Q: The target is a bacterial DUF234 domain-containing protein: MIVRVLASPAEDAIAVEPRAFVRPDGRFDVARLLREFAAFWREHGAVLAGRMPYHEVAPQLVLMAYLQRVVNGGGHVDREYGVGRGRIDLLVRWPHTGEDGKRAWQREAIELKVWRAGERDPLPKALTQIDATLDGLSLDTGVVVIFDRRPGADPESGTRFEEALTPSGRRVTVLRA

The starting design is a 65-residue minibinder: MEFSEEYEKVKEKLEEDEKEFVDTLVKNMDREGAAILVEKIFEHFSDLSEDFLKALRYILEEARK

In silico complex, binder last:
């Protein structure tokens, strides 16, 4: 009781109302979602990812559940969405009222990567891959999530955000989890 | 979420890492998130232990109430 009572509101973000992720202009706040997932993952990722059969995919399932739960308040999550000859792992589609007063669709492309022992950092290849996908979708920004499954990886200390530019200069938010 | 004595009996049969998993899930995810996660687990895995499957079923049932 006393431990929970003294916790700050900002650190009490275990289950956030889906409407809390909608900006005043009606757009989906993907950055807030990613920050809250990262906080959740820092606290629980080692347990949730490390004990399941086929645990290579377990982190992706947890992220997808978290994302789907929030987006169900007004949008859609598409898996393995086709773009020309390529494919993006996750595409969020969120309806809002555009500046012209007409219905508009915000789209957020999320590429998922796993970093395994003996492999180089997947970020450079991920940036090249998402660059082509963002171009095909006519998007200026995207998200890359890299799950670190190397021995010694620790979600509590290792979960962090970076920003990167694709080869064509598109801005990508990188979540290392 | 609140769980029956039947769930607690099944949970006591779980391996410690399975027990930690379900405890973490039910304490830290809301009903909708828990239900979605359990459904995706069932979609992607076919060889879970009988007790773990049963515990996850209880969680899904409670989450859907």
């Amino acid at each position: 009781m006393i431990v929970r009572v003294l916790a700050s509101p900002a650190e009490d973000a275990i289950a956030v109302e889906p409407r809390a992720f909608v900006r005043p202009d009606g757009r989906f706040d993907v950055a807030r979602l990613l920050r809250e997932f990262a906080a959740f993952w820092r606290e629980h990722g080692a347990v949730l990812a490390g004990r399941m059969p086929y645990h290579e995919v377990a982190p992706q399932l947890v992220l997808m559940a978290y994302l789907q739960r929030v987006v169900n308040g007004g949008g859609h999550v598409d898996r393995e969405y086709g773009v020309g000859r390529g494919r993006i792992d996750l595409l969020v589609r969120w309806p809002h009222t555009g500046e012209d007063g007409k219905r508009a669709w915000q789209r957020e492309a999320i590429e998922l990567k796993v970093w395994r022992a003996g492999e180089r950092d997947p970020l450079p290849k991920a940036l090249t891959q998402i660059d082509a996908t963002l171009d095909g979708l006519s998007l200026d920004t995207g998200v890359v999530v890299i799950f670190d499954r190397r021995p010694g990886a620790d979600p509590e200390s290792g979960t962090r955000f970076e920003e990167a530019l694709t080869p064509s200069g598109r801005r990508v938010t990188v979540l290392r989890a | 979420m609140e769980f029956s004595e039947e769930y607690e009996k099944v949970k006591e049969k779980l391996e410690e890492d399975e027990k930690e998993f379900v405890d973490t899930l039910v304490k830290n995810m809301d009903r909708e998130g828990a239900a979605i996660l359990v459904e995706k687990i069932f979609e992607h895995f076919s060889d879970l232990s009988e007790d773990f499957l049963k515990a996850l079923r209880y969680i899904l049932e409670e989450a859907r109430k």

How does it sit?

A: All structures and binding effects here are computed, and none is measured. The binder engages mainly through its second and third helices. On the second, Phe21 and Thr24 cover a patch around target Leu48. On the third, Ile36, Leu37 and Lys40 lie along the target helix bearing Leu61 and Ala65. Between them, binder Asn28 hydrogen-bonds to target His44, and binder Asp30 forms a salt bridge with target Arg69.

Q: Each mutant is compared with the template, the best design so far. What do Thr24Val and His44Asn do to the binder?

A: Together they are predicted to be harmless, with no real gain, so the template stays. Valine swaps threonine's hydroxyl for a methyl and meets the same target residues, His44, Val47 and Leu48. Binder Asn44 likewise keeps histidine's contact with target Leu61.

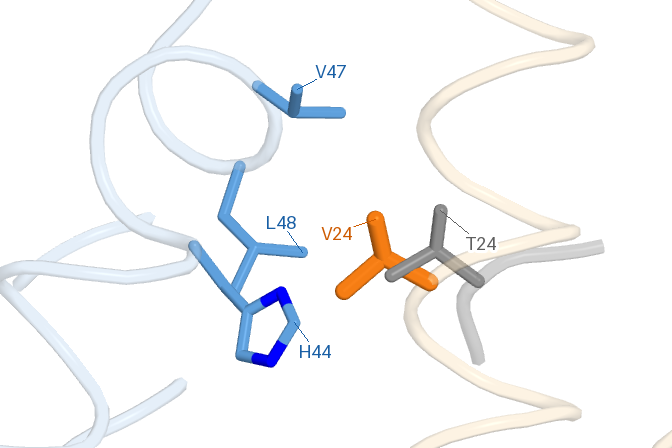
Thr24Val beside target His44, Val47 and Leu48, with the old side chain gray, the new one orange and target residues blue. The close-ups each come from a single predicted structure, whose polar contacts are dashed; a bond that most other predictions lack is treated as absent in the text.

Q: What about Glu2Lys with Lys40Leu?

A: The modelled interaction gets much stronger, and this mutant becomes the template. Binder Lys40 lies against target Leu61 and Met64, with its positive charge near target Arg79. Leucine keeps both nonpolar contacts, adds Ala65 and removes the like charge. That is the likely source of the gain, since binder position 2 has no lasting target contact either way, though the mutations are not tested apart.

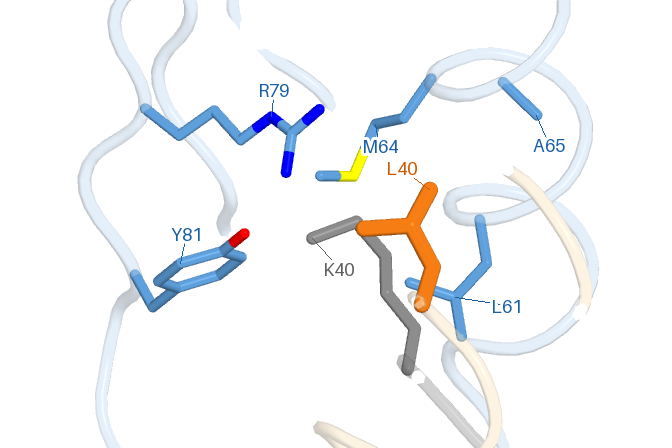
Lys40Leu with target Leu61, Met64, Ala65, Arg79 and Tyr81.

Q: And Met29Arg with Glu43Val?

A: The pair is computed to be highly unfavorable and is dropped. In the template, binder Met29, in the loop before the third helix, grazes target Ile14 and Ala65, while binder Glu43 grazes Arg79 and Tyr81. The mutant cannot be placed reliably. Adding a charge near nonpolar residues or removing an acid near arginine could each be costly.

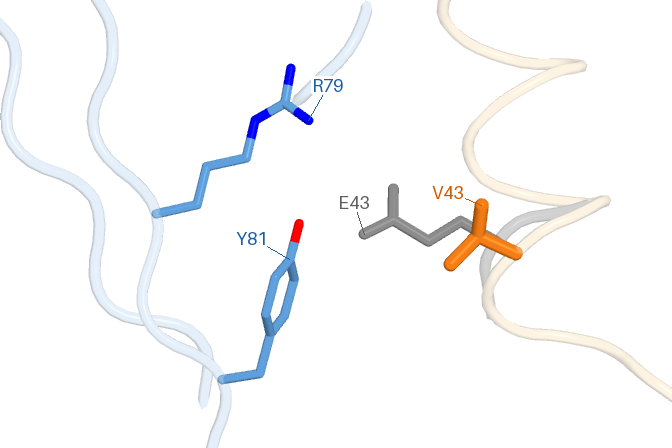
Glu43Val near target Arg79 and Tyr81, with the mutant laid onto the template's pose.

Q: How do Glu20Asp and Ile41Val fare?

A: They are far inferior by the score and are not kept. Binder Glu20 only brushes target Val47, as binder Ile41 does Leu61, yet shortening each by one carbon leaves the binding mode uncertain. Such faint contacts do not explain so large an effect.

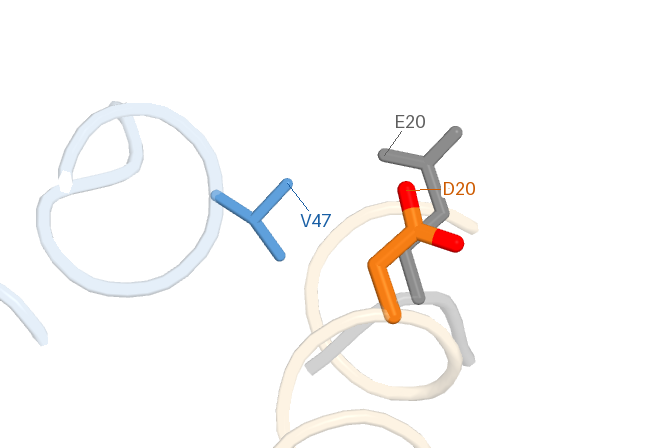
Glu20Asp near target Val47.

Q: What happens with His44Asn and Phe45Ile?

A: These are predicted to be helpful, and both enter the template. At the end of the binder's third helix, Asn44 keeps target Leu61 but gives up histidine's contact with Tyr81. In the following loop, Ile45 meets target Val57 and Leu61, as phenylalanine does. The pose shifts, so the smaller pair may let the binder settle better. His44Asn brings no gain in its earlier pairing, but the template differs, so isoleucine cannot take sole credit.

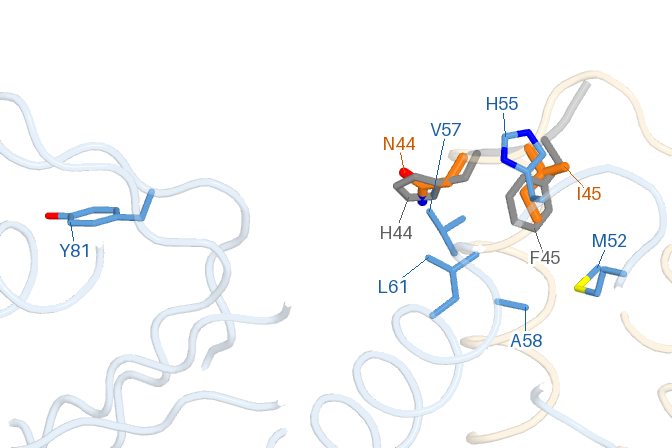
Phe45Ile and His44Asn with target Val57, Leu61, Tyr81 and their neighbors.

Q: What comes of Met1Lys with Ile41Met?

A: The modelled interaction gets weaker, and the template is unchanged. Binder Lys1 gains a glancing touch on target Pro9, and Met41 skims target Leu61 just as isoleucine does. The contacts offer no clear cause.

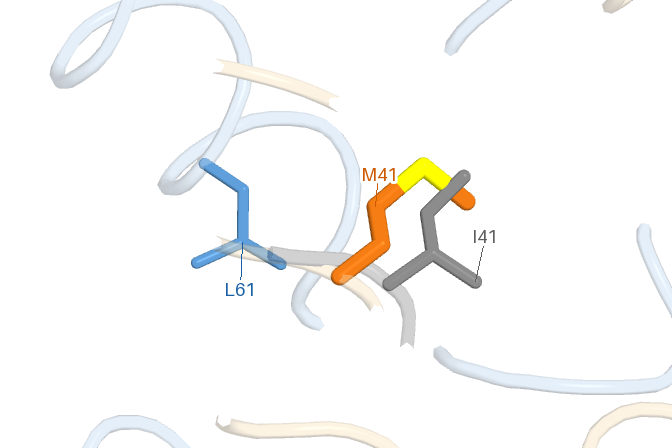
Ile41Met beside target Leu61.

Q: And Glu20Lys with Thr24Val?

A: The score is essentially level, so neither is adopted. Binder Lys20 rests more fully on target Val47, and Val24 adds that residue to its contacts with His44 and Leu48. Meanwhile, binder Asn28 loses its hydrogen bond to target His44, which may offset the extra packing.

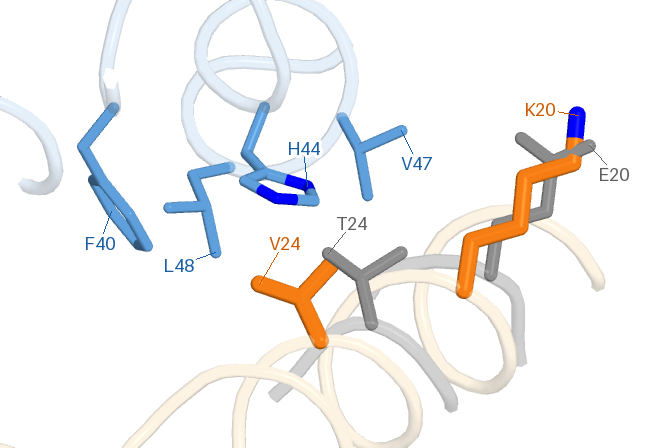
Thr24Val and Glu20Lys with target Phe40, His44, Val47 and Leu48.

Q: What do Arg31Leu and Leu40His do?

A: They are predicted to be very harmful and are discarded. Binder His40 meets the same target residues as leucine, Leu61, Met64 and Ala65, but presents a polar ring to that nonpolar surface. A poor match there would agree with the lysine result. However, binder Leu31 also brings a greasy side chain near target Asp12, and binder Glu32 loses its hydrogen bond to Asn72, so the cost may be shared.

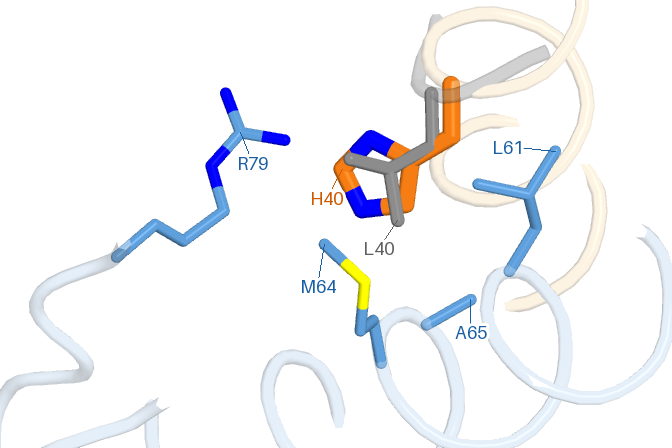
Leu40His with target Leu61, Met64, Ala65 and Arg79.

Q: How about Phe3Met with Gly33Gln?

A: This mutant is computed to be favorable and takes over as the template. Binder Gly33, in the third helix, hardly reaches target Ala65 and Arg69, whereas glutamine lies against both and against Tyr66. Nearby, binder Asp30 gains a hydrogen bond to the backbone of target Val16, and binder Met29 reaches Phe40, though Asn28 loses its bond to target His44. Binder position 3 stays clear of the target, so filling the space beside glycine is the more plausible cause.

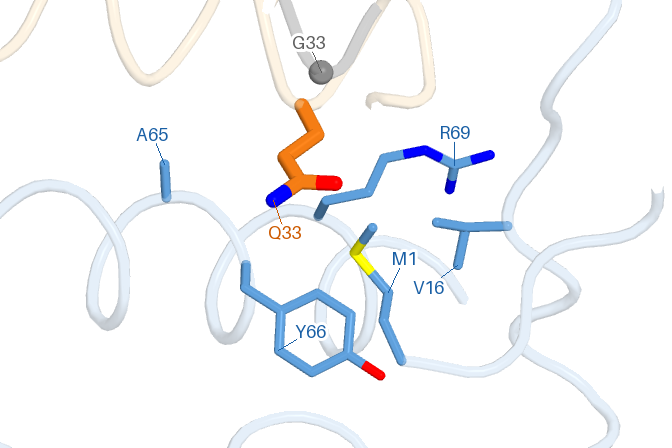
Gly33Gln with target Val16, Ala65, Tyr66 and Arg69.

Q: What about Met1Arg and Leu48Tyr in the binder?

A: The result is inferior by the score, and the template holds. Binder Leu48, in a loop, has no lasting target contact, while tyrosine reaches target Tyr54 and His55. But binder Phe21 loses Met52, Gln33 loses Ala65 and Ile45 loses Tyr54, and Arg1 gives up a faint touch on Asp12. The new contacts, including a hydrogen bond from binder Asn44 to target Tyr81, apparently do not repay these losses.

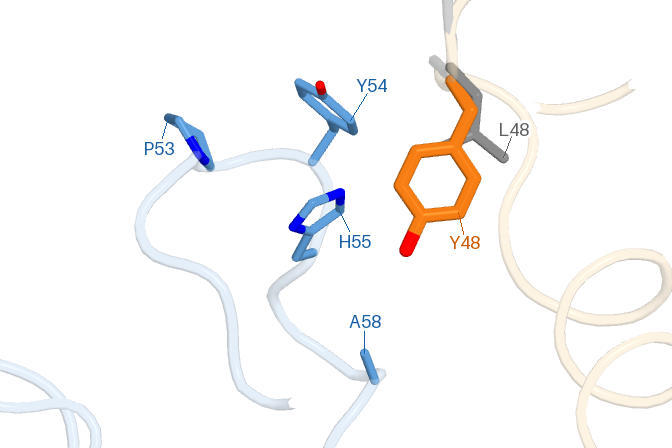
Binder Leu48Tyr with target Pro53, Tyr54, His55 and Ala58.

Q: And Lys27Asp with Glu43Tyr?

A: The modelled interaction gets far weaker, so both are left behind. Binder Asp27 loses lysine's light touch on target Ile14. Binder Tyr43 leaves the vicinity of target Arg79 for Val5 as the pose shifts, and binder Asp30 loses Ala15 and Val16, backbone hydrogen bond included. Both mutants that replace Glu43 do badly, hinting that an acid suits this spot, but each carries another mutation.

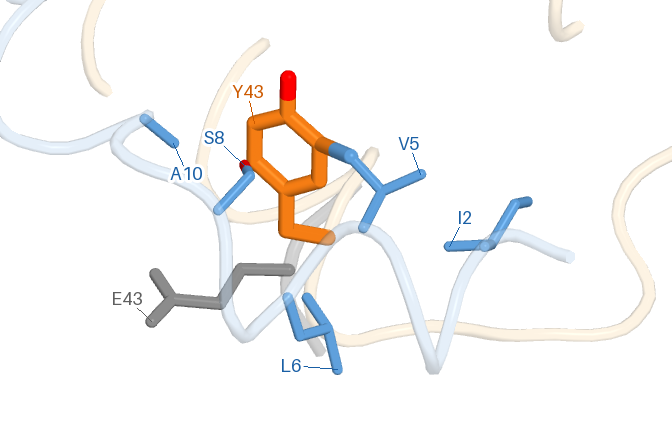
Glu43Tyr near target Val5, Leu6 and Ser8, with the template laid onto the mutant's pose.

Q: What follows from Gln33Tyr with Asp47Asn?

A: The pair is computed to be neutral and is not carried forward. Binder Tyr33 keeps glutamine's partners, adds target Phe40 and hydrogen-bonds to the backbone of Val62. Yet binder Asp30 loses its hold on target Ala15 and Val16, so one set of contacts seems to be traded for another. Binder position 47 stays away from the target.

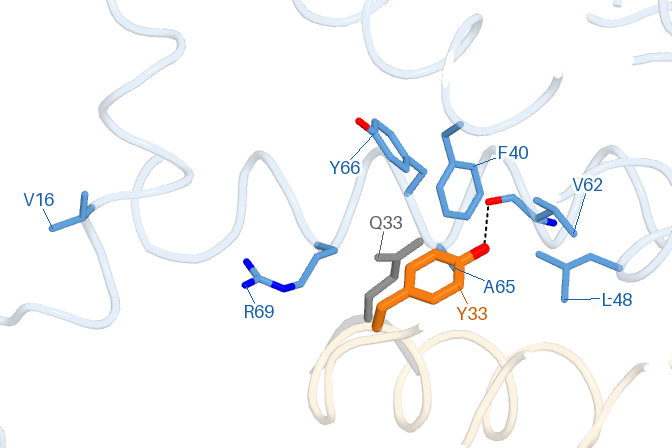
Gln33Tyr with target Phe40, Val62, Ala65, Tyr66 and Arg69.

Q: How do Asn28Gln and Leu37Phe compare?

A: They are much inferior by the score and are set aside. Binder Gln28 still meets target His44, and Phe37 has leucine's partners, Leu61, Val62 and Ala65. However, binder Asp30 loses its packing against Val16, Gln33 loses Ala65, and Arg31 loses a salt bridge to target Asp12. The larger ring may wedge the surfaces apart, although the longer loop residue could contribute.

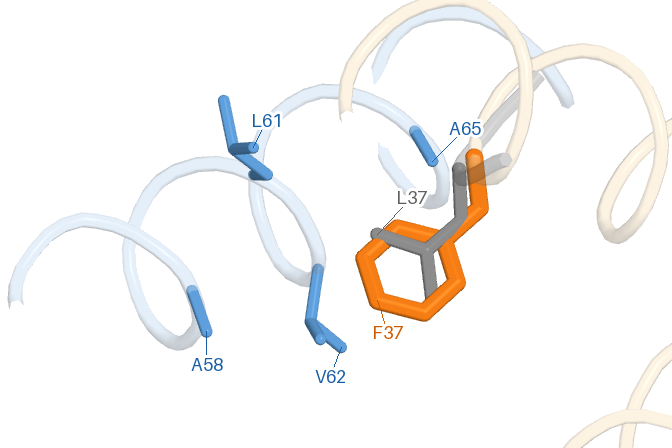
Leu37Phe with target Ala58, Leu61, Val62 and Ala65.

Q: What about Asp30Trp with Leu37Tyr?

A: These are predicted to be severely harmful, and the template stands. No dependable pose emerges. Tryptophan cannot reproduce binder Asp30's salt bridge to target Arg69 and is unlikely to keep its bond to the Val16 backbone. Tyrosine again puts a ring where binder Leu37 fits against the target helix. Either could be responsible.

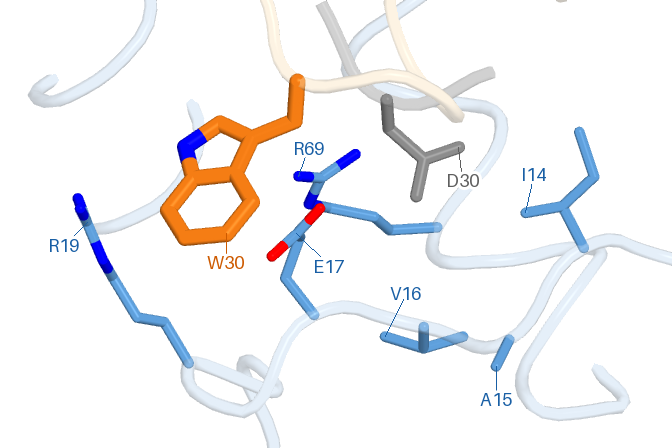
Asp30Trp with target Ala15, Val16 and Arg69.

Q: And Met1Tyr with Glu32Phe?

A: The combination is computed to be unfavorable and is not retained. Binder Phe32 still lies against target Arg69 but cannot form glutamate's salt bridge, a plausible cost. Binder Tyr1 loses a faint touch on Asp12, and Gln33 loses Ala65, although Asn28 regains its hydrogen bond to target His44.

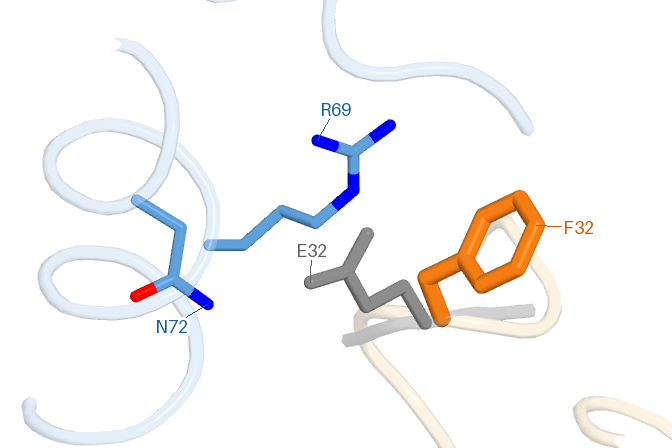
Glu32Phe with target Arg69 and Asn72.

Q: What do Asp17Asn and Glu20Leu do?

A: The modelled interaction hardly changes, and the template remains. Where aspartate only grazes target Arg51, binder Asn17 hydrogen-bonds to its backbone and also meets Met52. Binder Leu20 skims Val47 as glutamate does. Binder Gln33 loses target Ala65 and Tyr66, perhaps cancelling the gain.

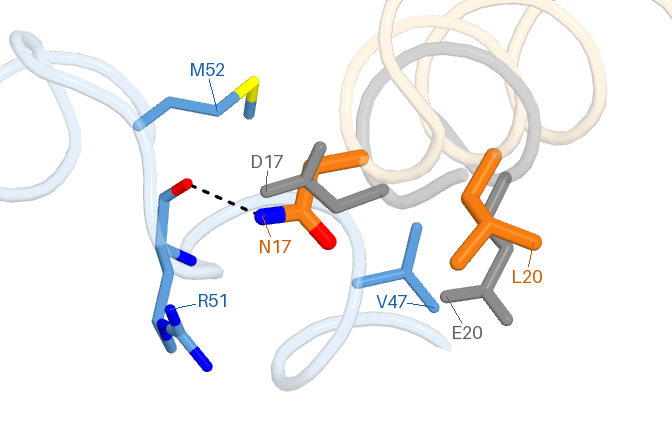
Asp17Asn and Glu20Leu with target Val47, Arg51 and Met52.

Q: Which design is best overall?

A: The one carrying Glu2Lys, Phe3Met, Gly33Gln, Lys40Leu, His44Asn and Phe45Ile. It is far superior to the start by the score, and its interface is predicted with confidence.

Its sequence is: MKMSEEYEKVKEKLEEDEKEFVDTLVKNMDREQAAILVELIFENISDLSEDFLKALRYILEEARK

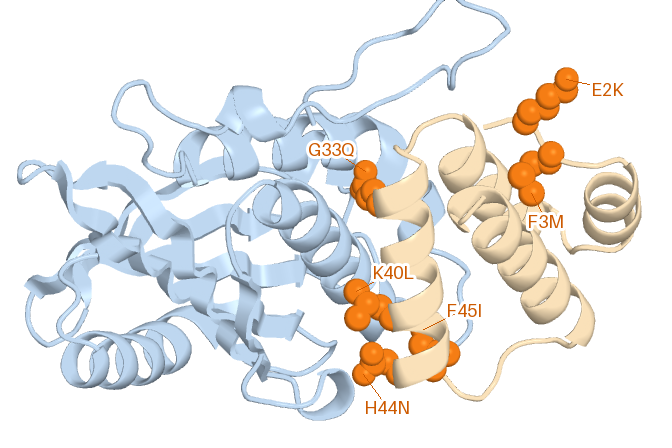
The final complex, with the target pale blue, the binder pale orange and side chains that differ from the start as orange spheres.

Q: What does this target want from a binder?

A: The predictions favor a nonpolar face against target Leu61, Val62, Met64 and Ala65, supplied by binder Ile36, Leu37 and Leu40, with compact Asn44 and Ile45 at its end. Binder position 33 appears to want a side chain that reaches target Tyr66 and Arg69, with glutamine and tyrosine doing about equally well. Binder Phe21, Thr24 and Met29 cover the patch around target Leu48, and valine is tolerated at 24.

At the polar edge, the predictions favor binder Asp30 and Glu32 beside target Arg69, and binder Arg31 beside target Asp12. Since the mutations come in pairs, these individual preferences are inferences. On that footing, avoid lysine or histidine at binder position 40, aromatic rings at 37, and replacing the acids at 30, 32 and 43. Extra contacts bring no predicted benefit in several mutants that lose established ones elsewhere.